Q: The target is an HMA domain-containing protein from Pseudobdellovibrionaceae.

Target sequence: MKSVLIALTIFSSAAFAETTTFTVEGMHCSGCKHMISEKVCKNEKLTADIESCNVSITNMKKQTGKVVLVSKKDKKIDLAEAKKSISAAGEEYKVTKEETK

Starting nanobody, numbered sequentially along the chain: QVQLQESGGGLVQAGGSLRLSCAASGTIPSIYASGWYRQAPGKEREFVAAITSGGRTIYADSVKGRFTISRDNAKNTVYLQMNSLKPEDTAVYYCAVEIFYGDSYLAIEYWGQGTQVTVSS

Co-folded model of the target and the binder:
Amino acid sequence: MKSVLIALTIFSSAAFAETTTFTVEGMHCSGCKHMISEKVCKNEKLTADIESCNVSITNMKKQTGKVVLVSKKDKKIDLAEAKKSISAAGEEYKVTKEETK
Amino acid sequence: QVQLQESGGGLVQAGGSLRLSCAASGTIPSIYASGWYRQAPGKEREFVAAITSGGRTIYADSVKGRFTISRDNAKNTVYLQMNSLKPEDTAVYYCAVEIFYGDSYLAIEYWGQGTQVTVSS
């Protein structure tokens, strides 16, 4: 007597999105924020993988800000290209921290 | 309060030039930065150019080499010289200034009412 075990496999797709935060020095004013946003958030090499892209100034007197990239589910953002885009916005912009969760 | 008045907009043929002015009035602390923005019908407002109190300038890629921002601190006025104008430059142009108050680490932003620039082909 052979028992046939029918394993009902429930496939749950887990979609993973990564959030990367760059700390950027050299953000003097709202113009800096806008330039970096144009170079990063509208970069065609990045936009296919990005769910959201936010550039903000955290302290104008210290000239610090953040670039926050959220990937699309199961996509990876090309972080080297993102950093290259920040630097391409101007020589004064320096990424001093990168954190991916 | 700070009031901003733009002037110098109008109709110009492609390849032409315009100079926009933005005069600040009222009780004005030191202006930290001044800038120009534009909005075409059906599009989001976009950055054009900025100048800091230290004289550093920033330009959108679409206007680099054609537009020049400058200011006259004695008159509290910022200028945008627009050369080699294209139909794509057609928009309402707004000036904005950033002013620090007290110990704030972020500036307060004041906006003008805008001036129309129309570039015909």

A: All structures and binding effects here are computed estimates, which only experiments could confirm.

Q: The first round changes the binder's glycine 102 to proline, in CDR3, where it grazes target Lys61. What happens?

A: Predicted binding is sharply reduced, and no reliable pose emerges. The loop may need a backbone shape that glycine allows and proline forbids.

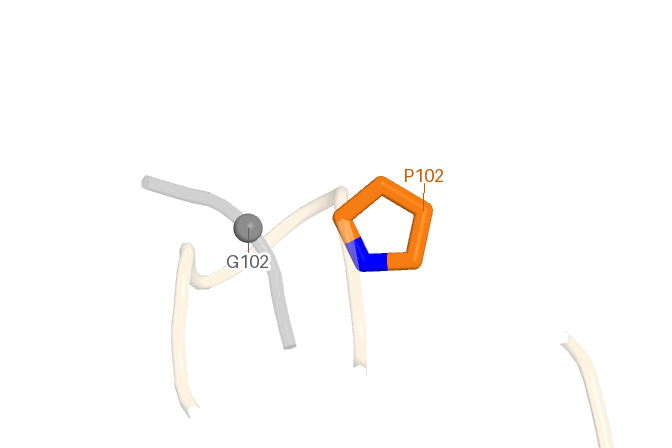
Glycine 102 to proline, overlaid on the earlier pose, with the old side chain gray, the new orange, and no target residue (blue in these close-ups) near enough to draw. Dashes in these pictures mark polar contacts in a single prediction; the description keeps to bonds found in a majority of the models.

Q: And alanine 33 to glutamate? This CDR1 residue lightly touches target Cys29.

A: Predicted binding is greatly reduced, leaving no dependable pose. The spot may lack room for a larger side chain.

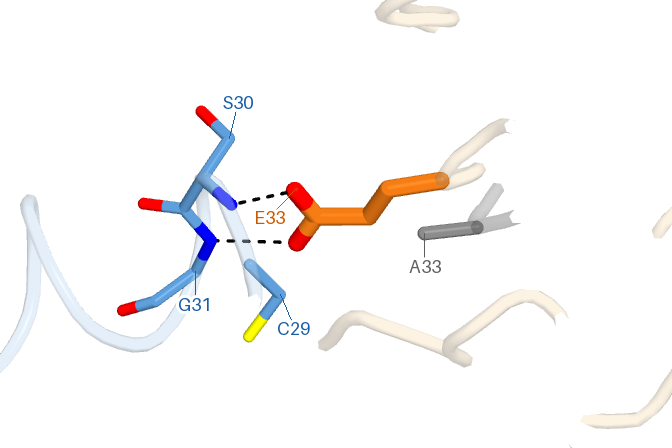
Alanine 33 to glutamate, with target Cys29, Ser30 and Gly31.

Q: CDR3's Ser104 makes a backbone hydrogen bond to target Lys61. What does serine 104 to tyrosine do?

A: It reduces predicted binding. The tyrosine finds no stable partner and, despite some gains elsewhere, binder Tyr105 loses its backbone bond to target Met60. The bulky ring probably shifts the loop.

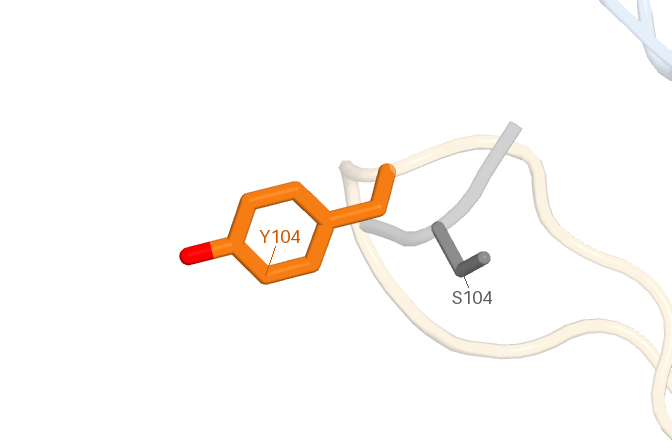
Serine 104 to tyrosine, with the old binder overlaid on the new pose.

Q: What about threonine 52 to arginine, in CDR2, where it rests against target His28?

A: Predicted binding is essentially unchanged. Arginine also rests on His28, and binder Glu109 gains a hydrogen bond to target Ser30, with no clear benefit.

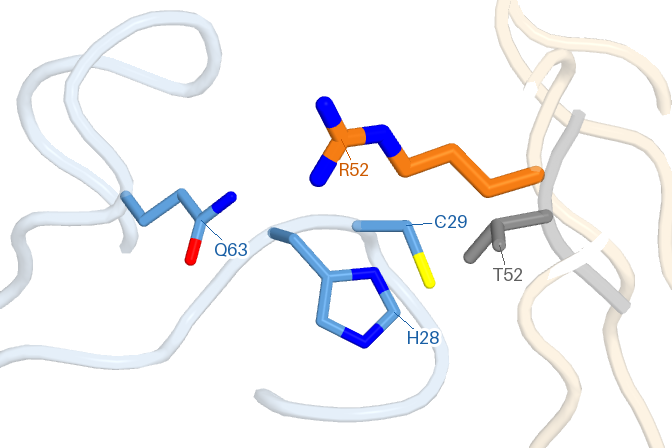
Threonine 52 to arginine, with target His28, Cys29 and Gln63.

Q: CDR3's Glu98 hydrogen-bonds to the backbone and side chain of target Ser30. How does glutamate 98 to leucine fare?

A: Predicted binding is heavily reduced, with no trustworthy pose. Leucine's side chain cannot form hydrogen bonds, so an anchor is probably lost.

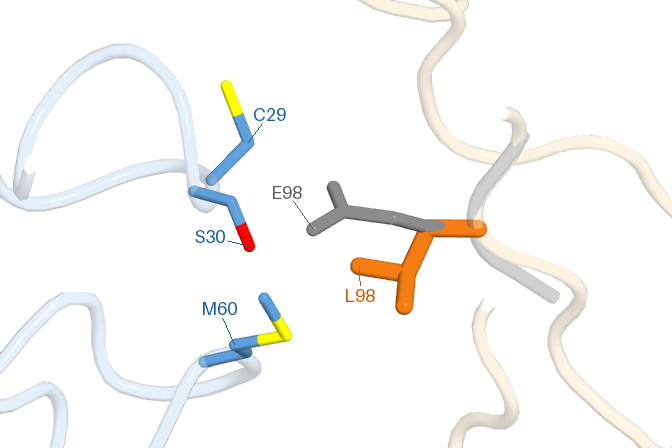
Glutamate 98 to leucine, overlaid on the earlier pose, with target Cys29, Ser30 and Met60.

Q: Back beside target Cys29, what comes of alanine 33 to valine?

A: Predicted binding is greatly reduced, and the pose is uncertain. Since uncharged valine fares like glutamate, size is the likelier problem.

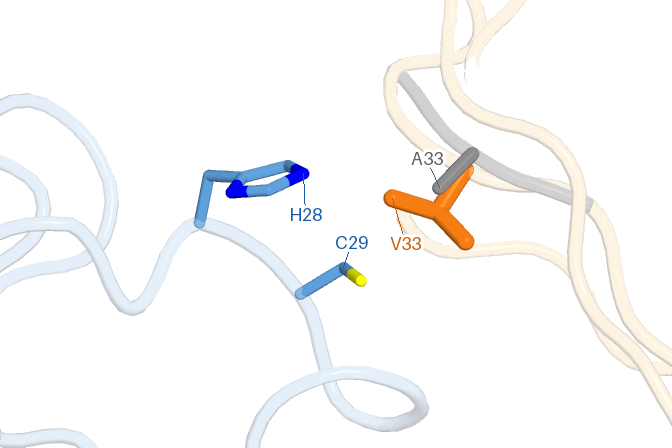
Alanine 33 to valine, with target His28 and Cys29.

Q: Next is isoleucine 58 to proline. This CDR2 residue lies against Gly31, Cys32 and Met35 of a target helix.

A: Predicted binding is reduced. Proline only brushes target Cys29 and Cys32, and binder Ser104 loses its bond to target Lys61. New framework contacts apparently cannot replace isoleucine's hydrophobic cover.

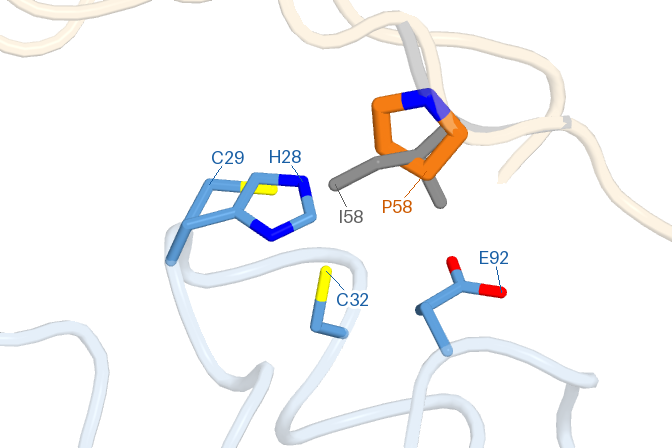
Isoleucine 58 to proline, with the old binder overlaid on the new pose and target His28, Cys29, Cys32 and Glu92.

Q: And phenylalanine 100 to tryptophan, where CDR3 presses on target Met60 and Lys61?

A: This mutation reduces predicted binding. Tryptophan keeps Lys61 but loses Met60, and binder Tyr32 and Ser104 lose their hydrogen bonds to that target loop. The larger ring seems to disturb the fit.

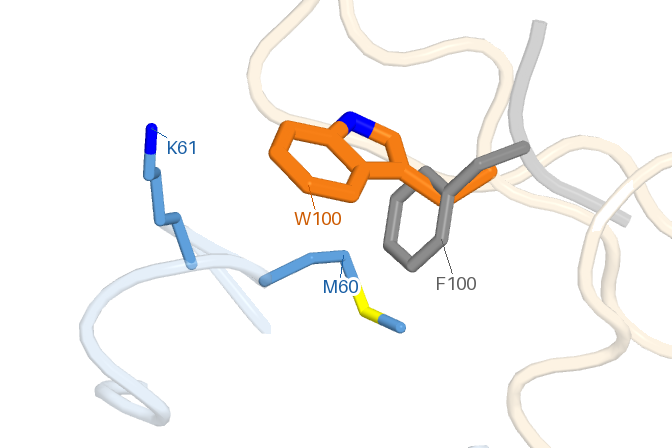
Phenylalanine 100 to tryptophan, with target Met60 and Lys61.

Q: CDR3's Ala107 just reaches target Met60. What follows from alanine 107 to leucine?

A: A large reduction in predicted binding, with no convincing pose. Leucine may crowd the loop where it meets Met60.

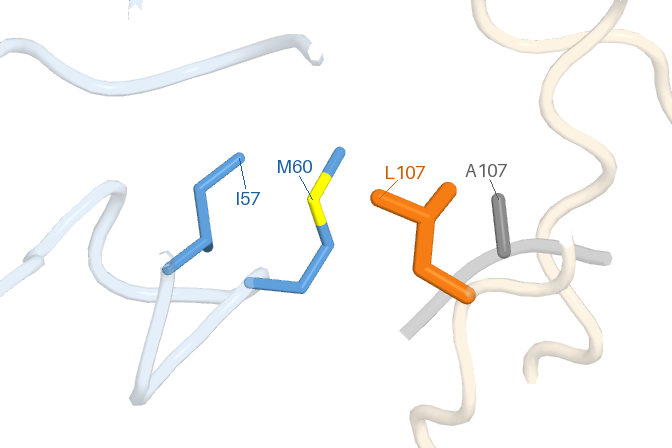
Alanine 107 to leucine, with target Ile57 and Met60.

Q: CDR1's Tyr32 leans on target His28 and hydrogen-bonds to the backbones of His28 and Met60. What about tyrosine 32 to leucine?

A: Predicted binding is steeply reduced, and no pose is dependable. Leucine offers neither a ring nor a side-chain hydrogen bond, and both may matter.

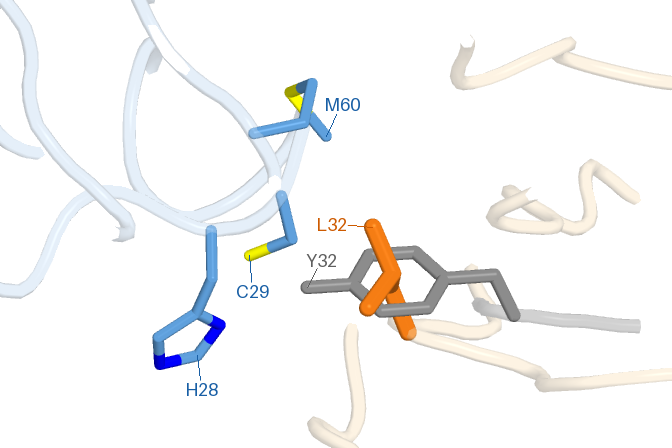
Tyrosine 32 to leucine, with target His28, Cys29 and Met60.

Q: CDR3's Tyr105 lies on target Thr58 and Asn59 and bonds backbone to backbone with Met60. What does tyrosine 105 to proline do?

A: Predicted binding is improved, making this the working design. Proline keeps the Asn59 contact and the backbone bond, though the Thr58 contact goes, as does binder Tyr32's bond to target Met60. The contacts don't explain the gain; proline may stiffen the loop in a suitable shape.

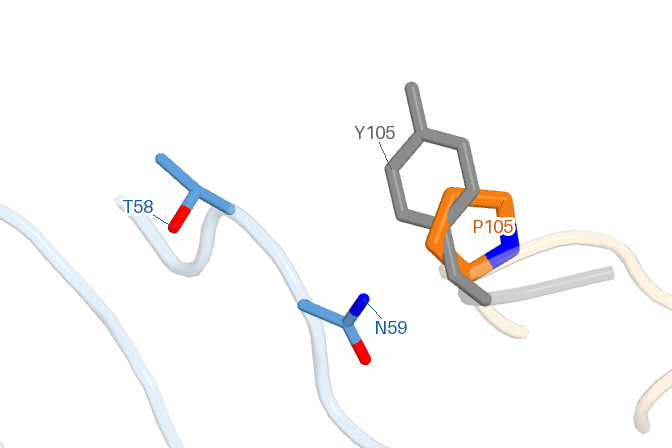
Tyrosine 105 to proline, with target Thr58 and Asn59.

Q: Binder Tyr32 now touches target His28 and Met60 and bonds to His28's backbone. How about tyrosine 32 to tryptophan?

A: Predicted binding is improved, and the mutation joins Pro105. Tryptophan keeps those contacts, adds a hydrogen bond to His28's side chain and reaches target Lys61, while binder Ala33 settles on target Cys29. Its broad ring probably spans the two target loops better, outweighing hydrogen bonds lost by binder Tyr37 and Arg56.

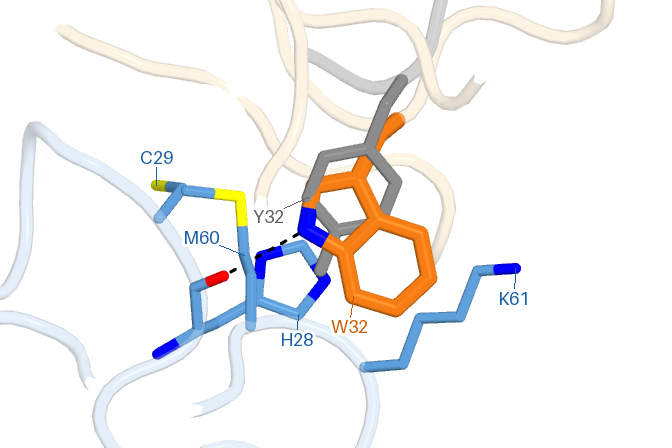
Tyrosine 32 to tryptophan, with target His28, Cys29, Met60 and Lys61.

Q: And tyrosine 59 to valine, a CDR2 position that skims target Met35?

A: Predicted binding is about the same, so the working design keeps tyrosine. Valine is just as peripheral, suggesting this side chain contributes little.

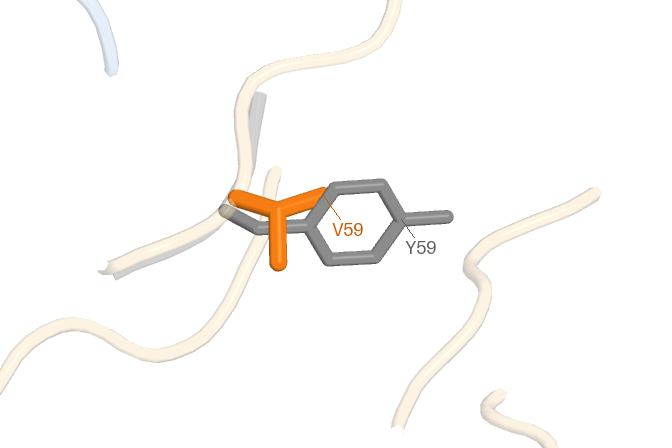
Tyrosine 59 to valine, with no target residue near enough to draw.

Q: Binder Glu98 still bonds to target Ser30 and now touches Met60. What happens with glutamate 98 to aspartate?

A: It improves predicted binding and is carried forward. Aspartate keeps those interactions and also nestles against Ser30, so the shorter acid probably fits more snugly. Framework Glu44 gains a salt bridge to target Lys42, and Phe47 a backbone bond to target Glu38, though Trp32 loses its contacts with target His28's side chain.

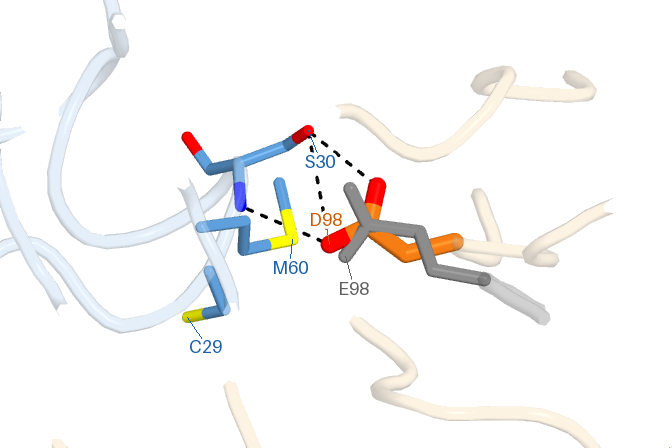
Glutamate 98 to aspartate, with target Cys29, Ser30 and Met60.

Q: CDR3's Glu109 touches target Ser30 and His34, hydrogen-bonding to the latter. What about glutamate 109 to tyrosine?

A: Predicted binding is greatly reduced. Tyrosine touches only Ser30, and binder Asp98 and Ile58 lose packing against the helix. The carboxylate's bond to His34 likely steadies this side of the interface.

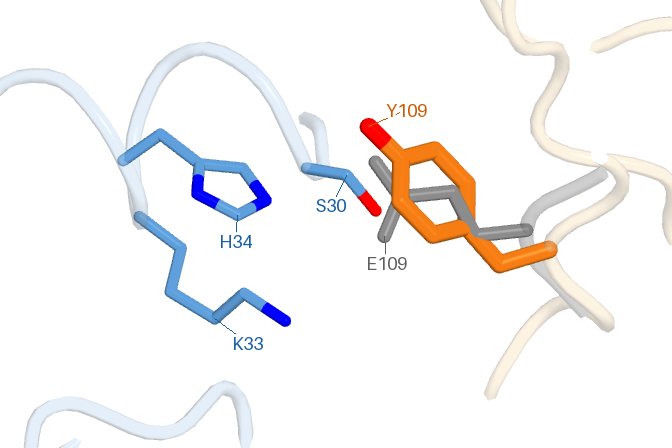
Glutamate 109 to tyrosine, with target Ser30, Lys33 and His34.

Q: Binder Trp32 bonds to target His28's backbone and covers Met60 and Lys61. How does tryptophan 32 to phenylalanine compare?

A: Predicted binding is reduced. Phenylalanine retains only Met60, suggesting that a ring needs reach and a hydrogen-bond donor here.

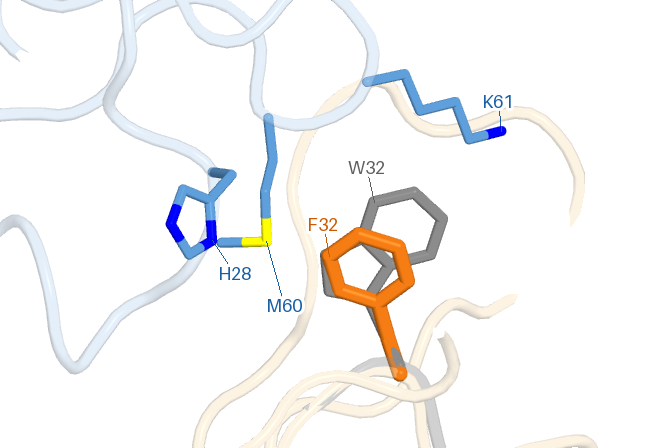
Tryptophan 32 to phenylalanine, with target His28, Met60 and Lys61.

Q: And threonine 52 to lysine, where the binder meets target His28?

A: The round ends with predicted binding reduced. Lysine hydrogen-bonds to His28, touches Cys29 and forms a salt bridge with target Glu92, while binder Arg56 stops resting on His28. These contacts don't readily explain the drop, and they show that extra bonds need not help.

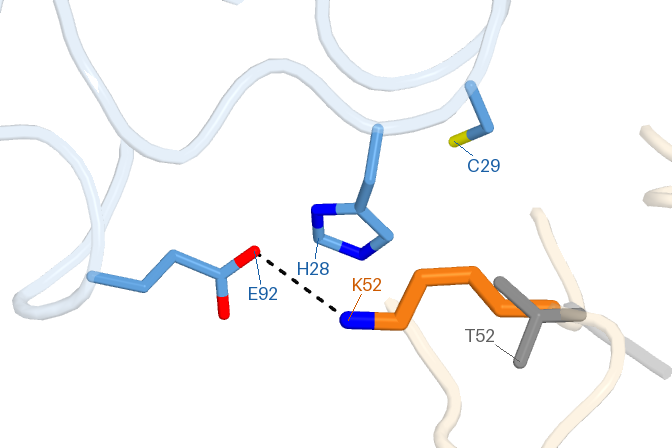
Threonine 52 to lysine, with target His28, Cys29 and Glu92.

Q: Which design comes out best overall?

A: The one combining tyrosine 105 to proline, tyrosine 32 to tryptophan and glutamate 98 to aspartate. Its predicted binding is greatly improved over the start, with a confidently modelled interface.

Final sequence: QVQLQESGGGLVQAGGSLRLSCAASGTIPSIWASGWYRQAPGKEREFVAAITSGGRTIYADSVKGRFTISRDNAKNTVYLQMNSLKPEDTAVYYCAVDIFYGDSPLAIEYWGQGTQVTVSS

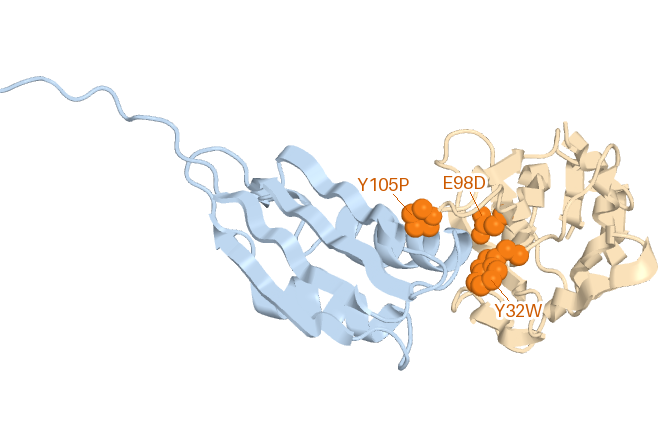
The final complex, with the target pale blue, the binder pale orange and the changed side chains as orange spheres.

Q: What does this target want from a binder?

A: Around the target's His28, Met60 and Lys61, the predictions favor a large, hydrogen-bonding ring at binder position 32, best tryptophan, with phenylalanine at 100 and proline at 105. Along the target helix, they favor a short acid at 98 for Ser30, glutamate at 109 for His34 and hydrophobic isoleucine at 58 for Met35. Framework Glu44 and Asp61 pair with target Lys42 and Lys39, though neither is varied here.

The predictions favor keeping binder positions 33, 104 and 107 small and glycine at 102. They argue against proline at 58, extra bulk at 100, and losing the hydrogen-bonding groups at 32, 98 or 109. A long positive side chain at 52 brings no predicted gain.